User: How does a small protein grip an exposed strand edge beside a partly greasy helical surface? It has to satisfy backbone hydrogen bonds and cover hydrocarbon without stranding charges. Here the target is a Planctomycetota metallopeptidase, possibly one domain of it, and the binder has 64 residues.

Target: MRNITTAQPALDLLDTKLAEVIRLTPEHAHQNLRRVVIWVEHNAPEHPCACYHPGRQWLIENGFNPDKEKGIEIANPKNFVEWTERDQPLMVLHELAHAYHDLVLGYDHALVASCYEQAKKSGKYDEVMHVSGKPRKHYALSNDREYFAELTESYFGKNDFEPFTRGELRVFDPAGFAMIEKLWLRPPNDE

Starting binder: MNFSGFLIILVIKKISFIDDPEIRELYLKYQASKDPEERKRLTKEMEEIIGSKSGLRIHFVDDN

The two are predicted to dock like this:
Amino acid sequence: MRNITTAQPALDLLDTKLAEVIRLTPEHAHQNLRRVVIWVEHNAPEHPCACYHPGRQWLIENGFNPDKEKGIEIANPKNFVEWTERDQPLMVLHELAHAYHDLVLGYDHALVASCYEQAKKSGKYDEVMHVSGKPRKHYALSNDREYFAELTESYFGKNDFEPFTRGELRVFDPAGFAMIEKLWLRPPNDE
Amino acid sequence: MNFSGFLIILVIKKISFIDDPEIRELYLKYQASKDPEERKRLTKEMEEIIGSKSGLRIHFVDDN
């Protein structure tokens, strides 16, 4: 069967992955997750595969459409399919975790920041196994937003870095595990 | 039910991004039209065809 657009394989995969996110995450979060608009572009291969845009200022400064603010961009459909199938099966959950962090929790959320700093200072994330079979610096060390998103992947699915799973995360980073449970499993008005 | 409920904005910048002859014809008519109501109708028609194949709620956006 012929594709309708060159993005058709990405649209098919996205449909599957969005349904997966809804199955994996708690019901109270779904109305906020569904508010996130997902843009599918046909950009050059050197563009980011997928990203969440928290604000319009960066979009304007870098020549992107500011209407993508608070949305997810699939910048390269071919790379999205290839990388998702190869070693990043939870890429969609990762970007929606950014949206949840920004829209529901606030990017300045103190518990996320403190767990990130503790994890960074501990050194335990500095060299971990990657699905490629080679040790690497965990991407969670990039900043507290990436820390939250990476731990979300480990908690709900299987991440591309150790700790890969929920059980591993609980042992590896108990403070991060508890933070994910508090912030994802409890409705946000329980402050 | 496995209905996700997300809105997808599909950005088409060039006719070369469209493989389907029916959608290509609609896209060319859309690009040539100056009538806002005709442009809305053509956009909606393209969205319905694309959405029927993907199972997603599609909104079509021209990069102009």
């Amino acid at each position: 069967m012929r594709n309708i657009t060159t993005a058709q394989p990405a649209l098919d995969l996205l449909d599957t992955k969005l349904a997966e996110v809804i199955r994996l995450t708690p019901e109270h979060a779904h109305q906020n997750l569904r508010r996130v608009v997902i843009w599918v572009e046909h950009n050059a291969p050197e563009h980011p595969c997928a990203c969440y845009h928290p604000g319009r200022q960066w979009l304007i400064e870098n020549g992107f459409n500011p209407d993508k603010e608070k949305g997810i961009e699939i910048a390269n459909p071919k790379n999205f399919v290839e990388w998702t199938e190869r070693d990043q099966p939870l890429m969609v959950l990762h970007e929606l975790a950014h949206a949840y962090h920004d829209l529901v929790l606030g990017y300045d959320h103190a518990l996320v920041a403190s767990c990130y700093e503790q994890a960074k200072k501990s050194g335990k994330y500095d060299e971990v196994m990657h699905v490629s079979g080679k040790p690497r610096k965990h991407y969670a060390l990039s900043n507290d937003r990436e820390y939250f998103a990476e731990l979300t992947e480990s908690y709900f699915g299987k991440n591309d870095f150790e700790p890969f799973t929920r059980g591993e995360l609980r042992v590896f980073d108990p403070a991060g595990f508890a933070m994910i449970e508090k912030l994802w499993l409890r409705p946000p008005n329980d402050e | 039910m496995n209905f996700s409920g997300f809105l997808i904005i599909l950005v088409i910048k060039k006719i070369s991004f469209i493989d389907d002859p029916e959608i290509r014809e609609l896209y060319l008519k859309y690009q040539a039209s100056k009538d806002p109501e005709e442009r809305k109708r053509l956009t909606k028609e393209m969205e319905e065809i694309i959405g029927s194949k993907s199972g997603l709620r599609i909104h079509f956006v021209d990069d102009n």

Model: In the starting model, binder residues 7 to 11 pair with the target strand around Ile38 and Val40. Binder Phe6 sits among target helices, and a binder loop follows the target's N-terminal segment. All structures and outcomes here are computed, not measured. Each mutant is compared with the reference, the best binder so far.

User: Binder Asp19, in that loop, makes a backbone hydrogen bond with target Ile4. What happens to predicted binding with aspartate 19 to glutamate?

Model: It improves, and this mutant becomes the reference. Glu19 keeps the bond and also lies against target Asn3, Thr5 and Thr6, probably because the extra methylene extends its reach.

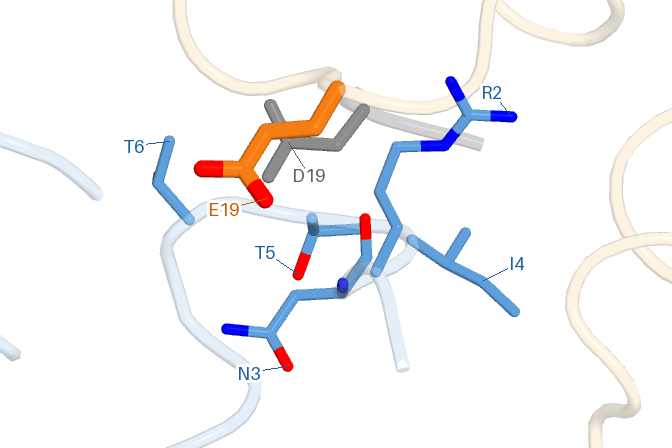
Aspartate 19 to glutamate near target Asn3 to Thr6, with the old side chain gray, the new one orange and target residues blue. Here and below, any dashes link polar atoms that lie close in one sampled model; the text follows the consensus of the predictions, so the two can differ.

User: Binder Phe6 nestles among target Leu18, Ile22, Leu33, Arg34 and Leu96, while Ile12 and Ser16 only graze the target. Do phenylalanine 6 to tyrosine, isoleucine 12 to valine and serine 16 to leucine leave predicted affinity intact?

Model: No, it drops sharply. The binder shifts, Tyr6 loses target Ile22, and Val12 has no lasting contact, though Leu16 reaches target Ile4. A hydroxyl may suit the greasy pocket poorly, but the three mutations cannot be separated.

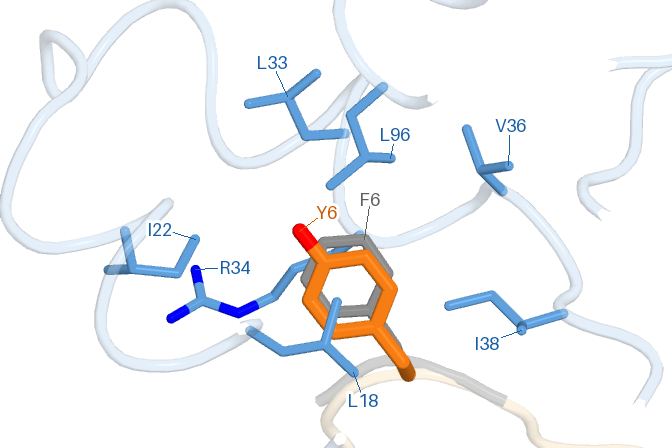
Phenylalanine 6 to tyrosine among target Leu18, Ile22, Leu33 and Leu96.

User: Besides Phe6 in its pocket, binder Lys13 forms a salt bridge with target Glu41, and Phe17 touches target Thr6 and His42. Is complex formation favored by phenylalanine 6 to valine, lysine 13 to serine and phenylalanine 17 to leucine?

Model: It is strongly disfavored in the prediction, which finds no reliable placement for the binder. Valine may underfill the pocket and serine cannot form a salt bridge, but neither explanation is tested alone.

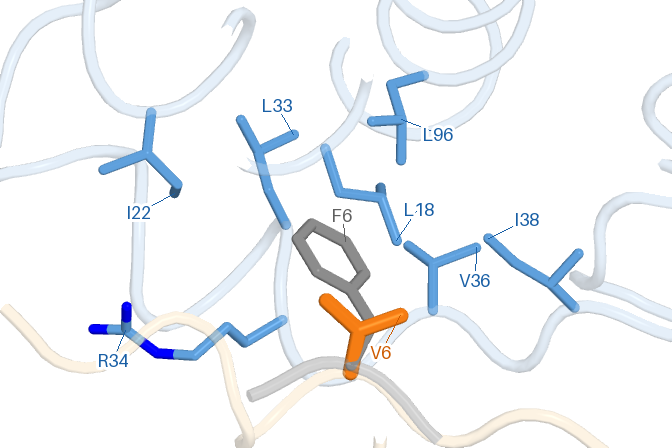
Phenylalanine 6 to valine beside target Leu18, Ile22, Leu33 and Leu96.

User: Binder Asp20 rests on target Ile4 and hydrogen bonds with it, backbone to backbone. What is the expected affinity change for aspartate 20 to phenylalanine?

Model: A large decrease. Phe20 still touches Ile4, but the backbone bond goes, as do the contacts of binder Lys13 and Phe17. The bulky ring probably disturbs the whole loop.

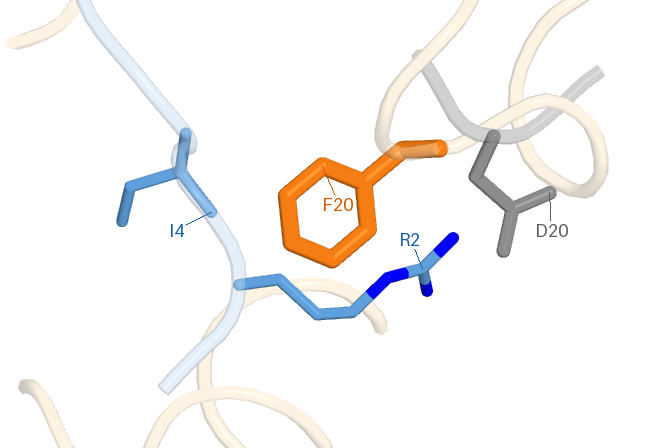
Aspartate 20 to phenylalanine near target Arg2 and Ile4, with the old binder overlaid on the new pose.

User: Binder Leu7 touches target Val37 and pairs with Ile38; Phe17 pairs with target Thr6 and touches His42. How does the mutant with leucine 7 to lysine and phenylalanine 17 to glutamate fare?

Model: It is predicted to fare better and becomes the reference. Both backbone pairings persist, and Glu17 still touches His42, though Lys7 loses Val37. Binder Leu10 gains target Leu11, and Glu19 hydrogen bonds to target Asn3. Positions that work largely through backbone may welcome polar side chains, though neither mutation can be credited alone.

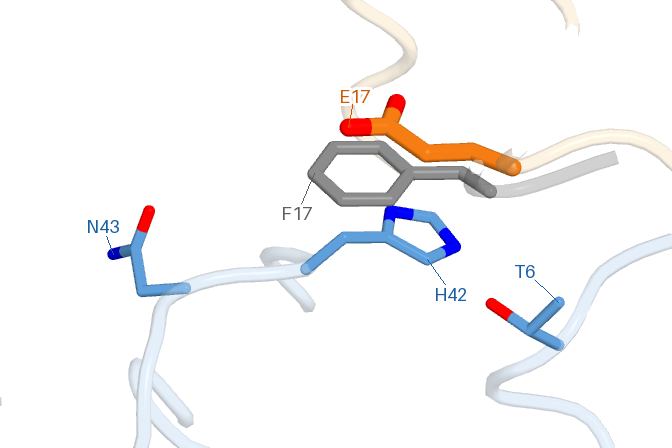
Phenylalanine 17 to glutamate near target Thr6, His42 and Asn43.

User: Binder Ser4 contacts target Leu18, Ala19 and Arg34, Ile9 covers target Val37 and Trp39, and Lys13 now only brushes target Glu41 and Asn43. Rate serine 4 to alanine, isoleucine 9 to valine and lysine 13 to arginine: helpful, harmful or neutral?

Model: Neutral in the prediction, so the reference stays. Ala4 loses the hydrogen bond to Ala19, and Val9 loses Val37. Arg13 forms a salt bridge with Glu41 but sits near the positive target Lys68. Gains and losses may cancel.

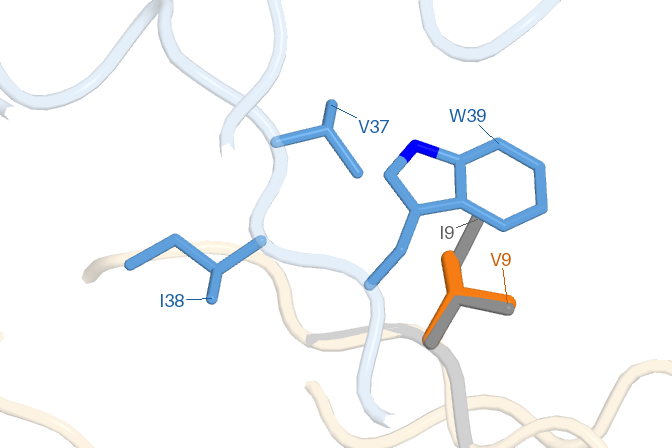
Isoleucine 9 to valine beside target Val37, Ile38 and Trp39.

User: Binder Phe3 lies on target helix residues Leu11, Asp15 and Leu18. What does phenylalanine 3 to tyrosine do to predicted binding?

Model: It is roughly unchanged, and the mutation is not kept. Tyr3 loses Leu11 but holds Asp15 and Leu18, so either ring seems adequate.

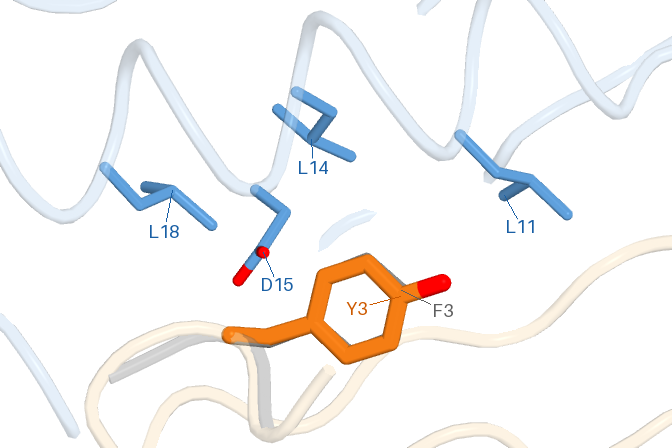
Phenylalanine 3 to tyrosine against target Leu11, Asp15 and Leu18.

User: With Phe3 on that helix and binder Ile12 on target Thr5, does affinity survive phenylalanine 3 to tyrosine plus isoleucine 12 to asparagine?

Model: No, predicted affinity falls steeply. Tyr3 behaves as before, while Asn12 hardly reaches Thr5. Since the tyrosine alone is neutral, the asparagine is implicated, perhaps because this strand position needs a sizeable hydrophobic side chain.

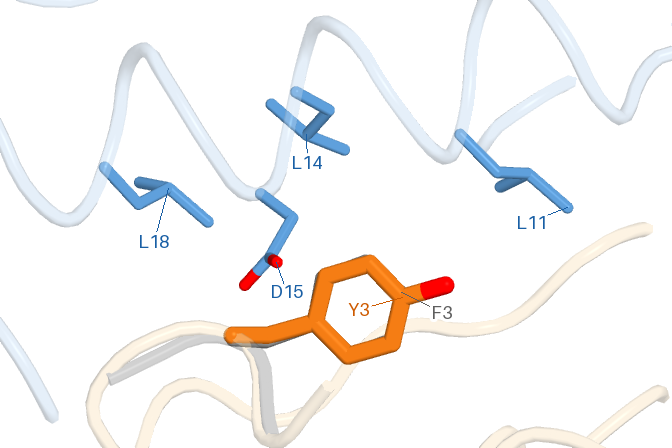
Phenylalanine 3 to tyrosine near target Leu11, Leu14, Asp15 and Leu18.

User: Binder Val11 touches target Trp39 and Glu41, with backbone bonds to Val40 and His42. Does valine 11 to leucine, together with phenylalanine 3 to asparagine on the helix-facing loop, favor the complex?

Model: The prediction disfavors it heavily. Asn3 scarcely meets the helix, Leu11 of the binder loses the His42 bond, and binder Ile8 loses target Ile38. Either the missing ring or leucine's weaker preference for strands could be responsible.

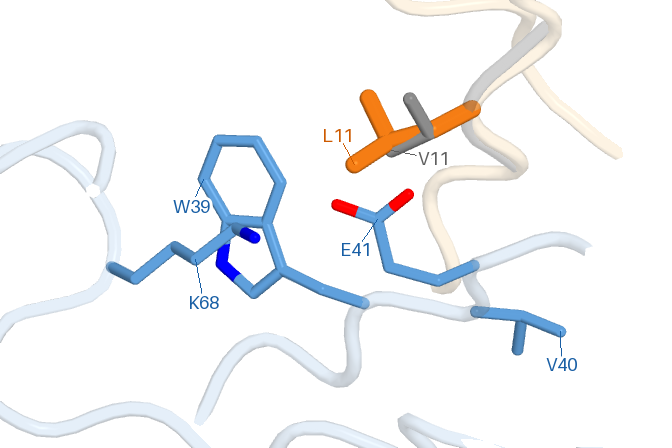
Valine 11 to leucine beside target Trp39, Val40 and Glu41.

User: Binder Glu19 contacts target Asn3 through Thr6. What affinity change is expected from glutamate 19 to aspartate?

Model: A large decrease. Asp19 keeps no stable hold on the target. This reversal agrees with the earlier gain and suggests that side-chain length matters, since the charge is the same.

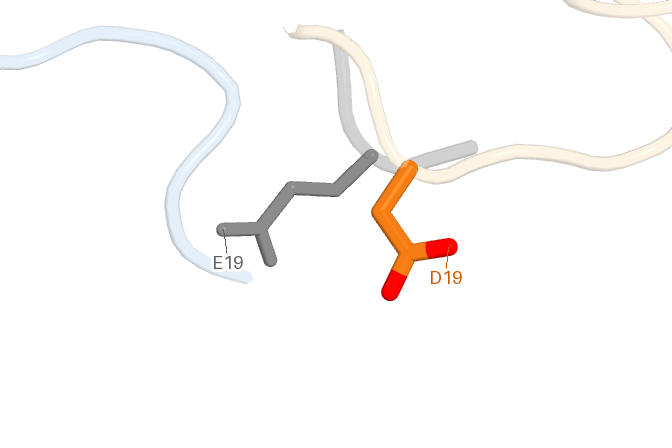
Glutamate 19 to aspartate, with the old binder overlaid on the new pose and no target residue close enough to draw.

User: Binder Met1 touches target Asp12 and Asp15, Phe6 fills its pocket, and Ile8 meets target Leu14 and Ile38. How do methionine 1 to tyrosine, phenylalanine 6 to tyrosine and isoleucine 8 to phenylalanine compare with the reference?

Model: Together they are predicted to fare far worse. Tyr1 hydrogen bonds to Asp12 and Tyr6 stays in the pocket, but Phe8 loses Leu14 and only skims Val37 and Ile38. The ring may be too large there, although Tyr6 is again a suspect.

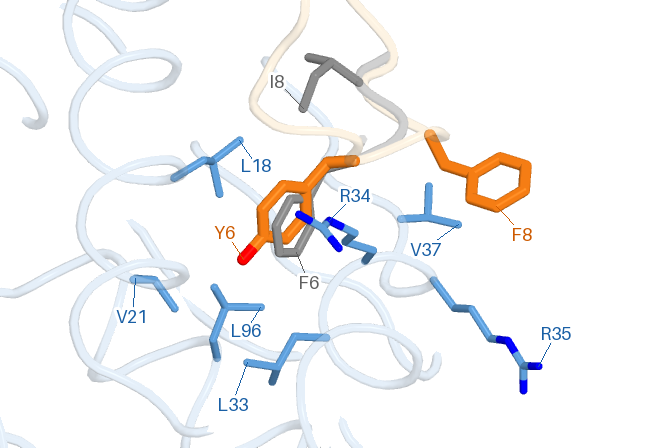
Phenylalanine 6 to tyrosine and isoleucine 8 to phenylalanine near target Leu18, Leu33, Val37 and Leu96.

User: Binder Glu19 lies along target Asn3 to Thr6. How would you rate glutamate 19 to arginine?

Model: Neutral, by prediction, and the reference stays. Arg19 keeps the backbone bond with target Ile4 and touches Asn3 and Thr6. Long side chains of either charge work, so reach seems to count more than charge.

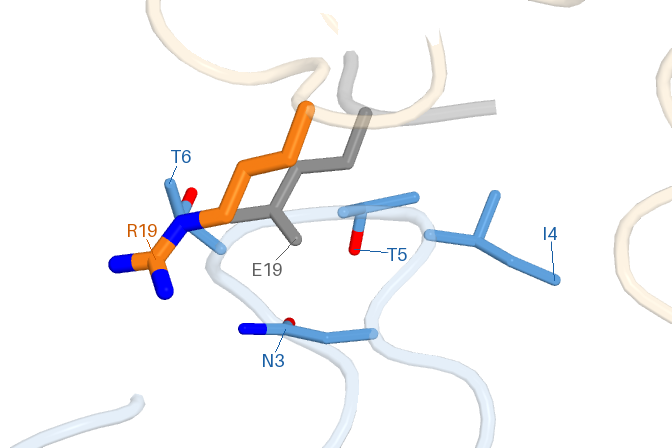
Glutamate 19 to arginine alongside target Asn3, Ile4, Thr5 and Thr6.

User: Binder Ile50, in the second helix, touches target Ile4. What happens with isoleucine 50 to tryptophan?

Model: Predicted binding gets weaker. Trp50 still touches Ile4, but binder Leu10 and Val11 lose contacts with target His42. The extra bulk may nudge the paired strand out of position.

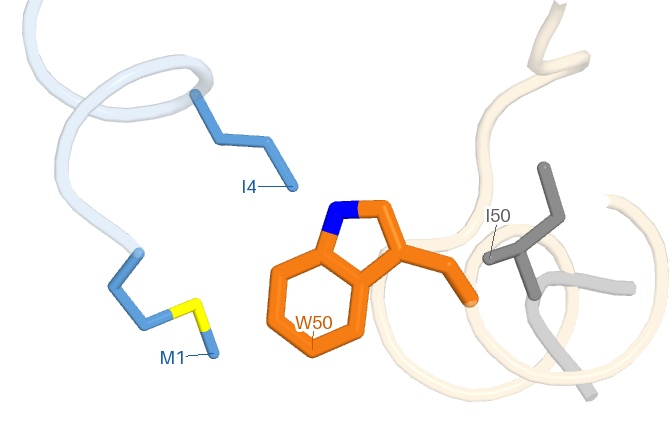
Isoleucine 50 to tryptophan near target Met1 and Ile4, with the old binder overlaid on the new pose.

User: Binder Ile9 covers target Val37 and Trp39, Lys13 brushes target Glu41, and Ile23, in the first helix, grazes target Ile4. Is affinity preserved with isoleucine 9 to valine, lysine 13 to arginine and isoleucine 23 to valine?

Model: Predicted affinity actually increases, making this the reference. Val9 keeps its strand pairing, Arg13 bridges to Glu41, Val23 settles against Ile4, and binder Ile50 gains target Thr5 and Gln8. The first two mutations were neutral alongside Ala4, so the difference may come from Val23, from keeping Ser4, or both.

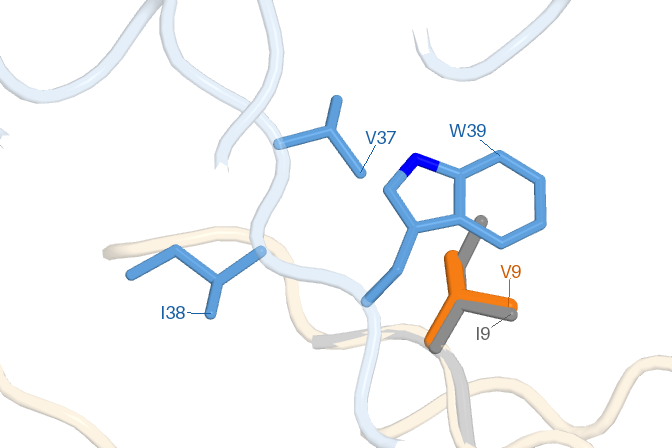
Isoleucine 9 to valine against target Val37, Ile38 and Trp39.

User: Binder Phe6 still occupies the pocket around target Leu18, Ile22 and Leu33. Is the complex favored or disfavored by phenylalanine 6 to methionine?

Model: Neither, in the prediction, so Phe6 stays. Met6 trades target Ile22 for Ile38 and keeps the other pocket contacts. A large nonpolar side chain apparently suffices without a ring.

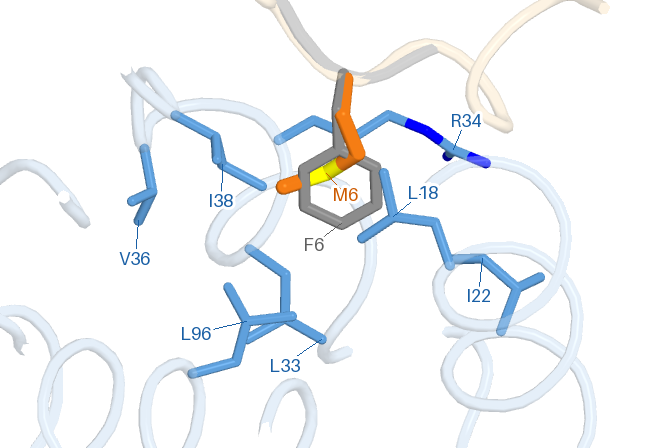
Phenylalanine 6 to methionine among target Leu18, Leu33, Ile38 and Leu96.

User: Binder Phe3 covers target Leu11, Asp15 and Leu18, and Ile8 meets target Leu14 and Ile38. What is expected from phenylalanine 3 to arginine with isoleucine 8 to methionine?

Model: A large drop in predicted affinity. Met8 keeps both contacts, but Arg3 only grazes Asp15, and binder Met1 and Asn2 let go of the helix. That points toward the lost ring, without clearing the methionine.

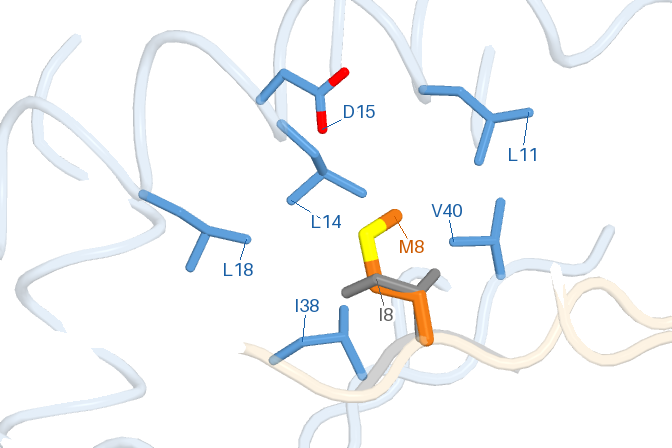
Isoleucine 8 to methionine near target Leu14, Leu18, Ile38 and Val40.

User: Binder Ile49, in the second helix, rests on target Ile4. How does isoleucine 49 to glutamate fare?

Model: It is predicted to fare worse. Glu49 all but leaves Ile4, probably because a carboxylate is a poor partner for hydrocarbon.

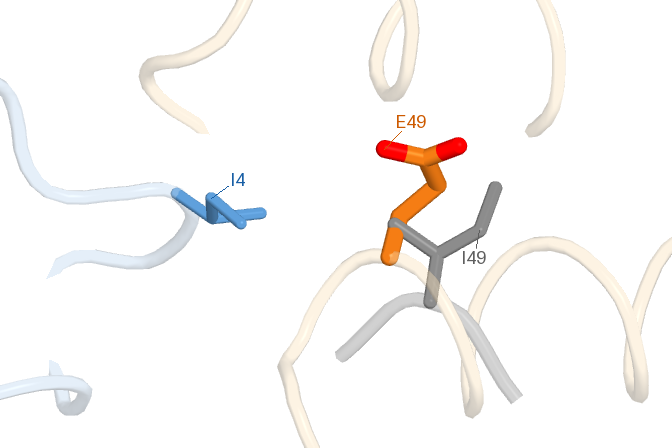
Isoleucine 49 to glutamate beside target Ile4.

User: Binder Phe3 lies on the target helix, and Gly5 makes only glancing contact with target Arg34. Do phenylalanine 3 to tyrosine and glycine 5 to glutamate help, hurt or do neither?

Model: They hurt predicted binding. Glu5 gains a salt bridge with Arg34, but Tyr3 slips off target Leu18 toward Ala19, and binder Met1 and Asn2 lose their helix contacts. Tyrosine was tolerated in an earlier reference, so the loop may need glycine's flexibility.

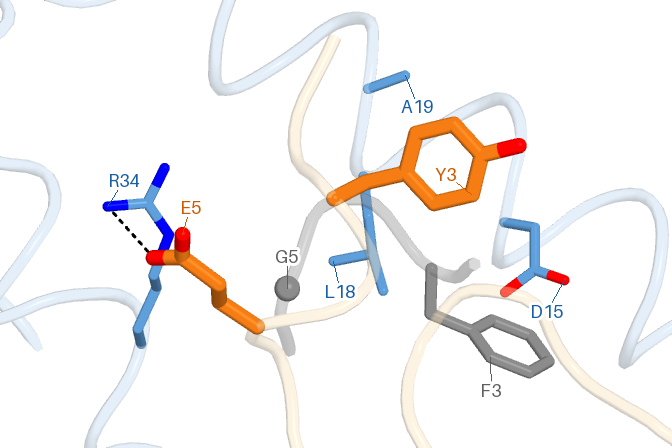
Phenylalanine 3 to tyrosine and glycine 5 to glutamate near target Asp15, Leu18, Ala19 and Arg34, with the old binder overlaid on the new pose.

User: Which design is best overall?

Model: The one carrying Lys7, Val9, Arg13, Glu17, Glu19 and Val23. It is predicted to bind far better than the start, with a confidently modelled interface.

Final binder: MNFSGFKIVLVIRKISEIEDPEVRELYLKYQASKDPEERKRLTKEMEEIIGSKSGLRIHFVDDN

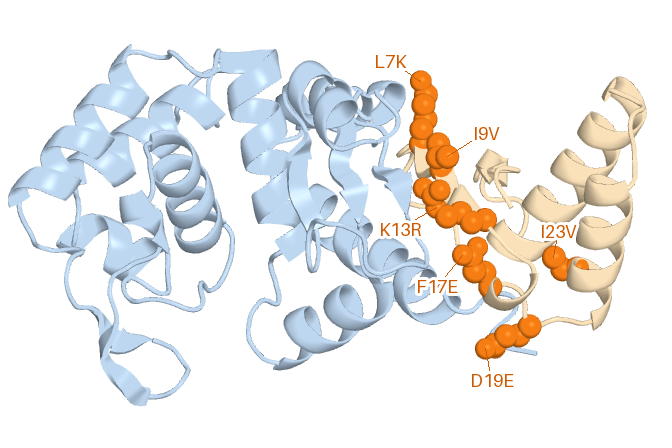
The final complex, with the target pale blue, the binder pale orange and side chains that differ from the start as orange spheres.

User: So what does this target want from a binder?

Model: The predictions favor a binder strand at positions 7 to 11 paired with target Ile38 and Val40, with branched hydrophobic residues at 8, 9, 11 and 12. Against the target helices, they favor an aromatic ring at binder position 3 and phenylalanine or methionine at 6, with Ser4 and Gly5 retained between them.

Along the target's N-terminal segment, they favor a long side chain at binder position 19, aspartate kept at 20, and modest aliphatic residues at 23, 49 and 50 around target Ile4. Charges fit at binder positions 7, 13 and 17, with Arg13 facing target Glu41.

They argue against bulky rings at binder positions 20 and 50, aspartate at 19, glutamate at 49 and asparagine at 12. On evidence from combined mutations only, they also discourage nonaromatic polar residues at 3, tyrosine or valine at 6, phenylalanine at 8, and trading Gly5 for a salt bridge.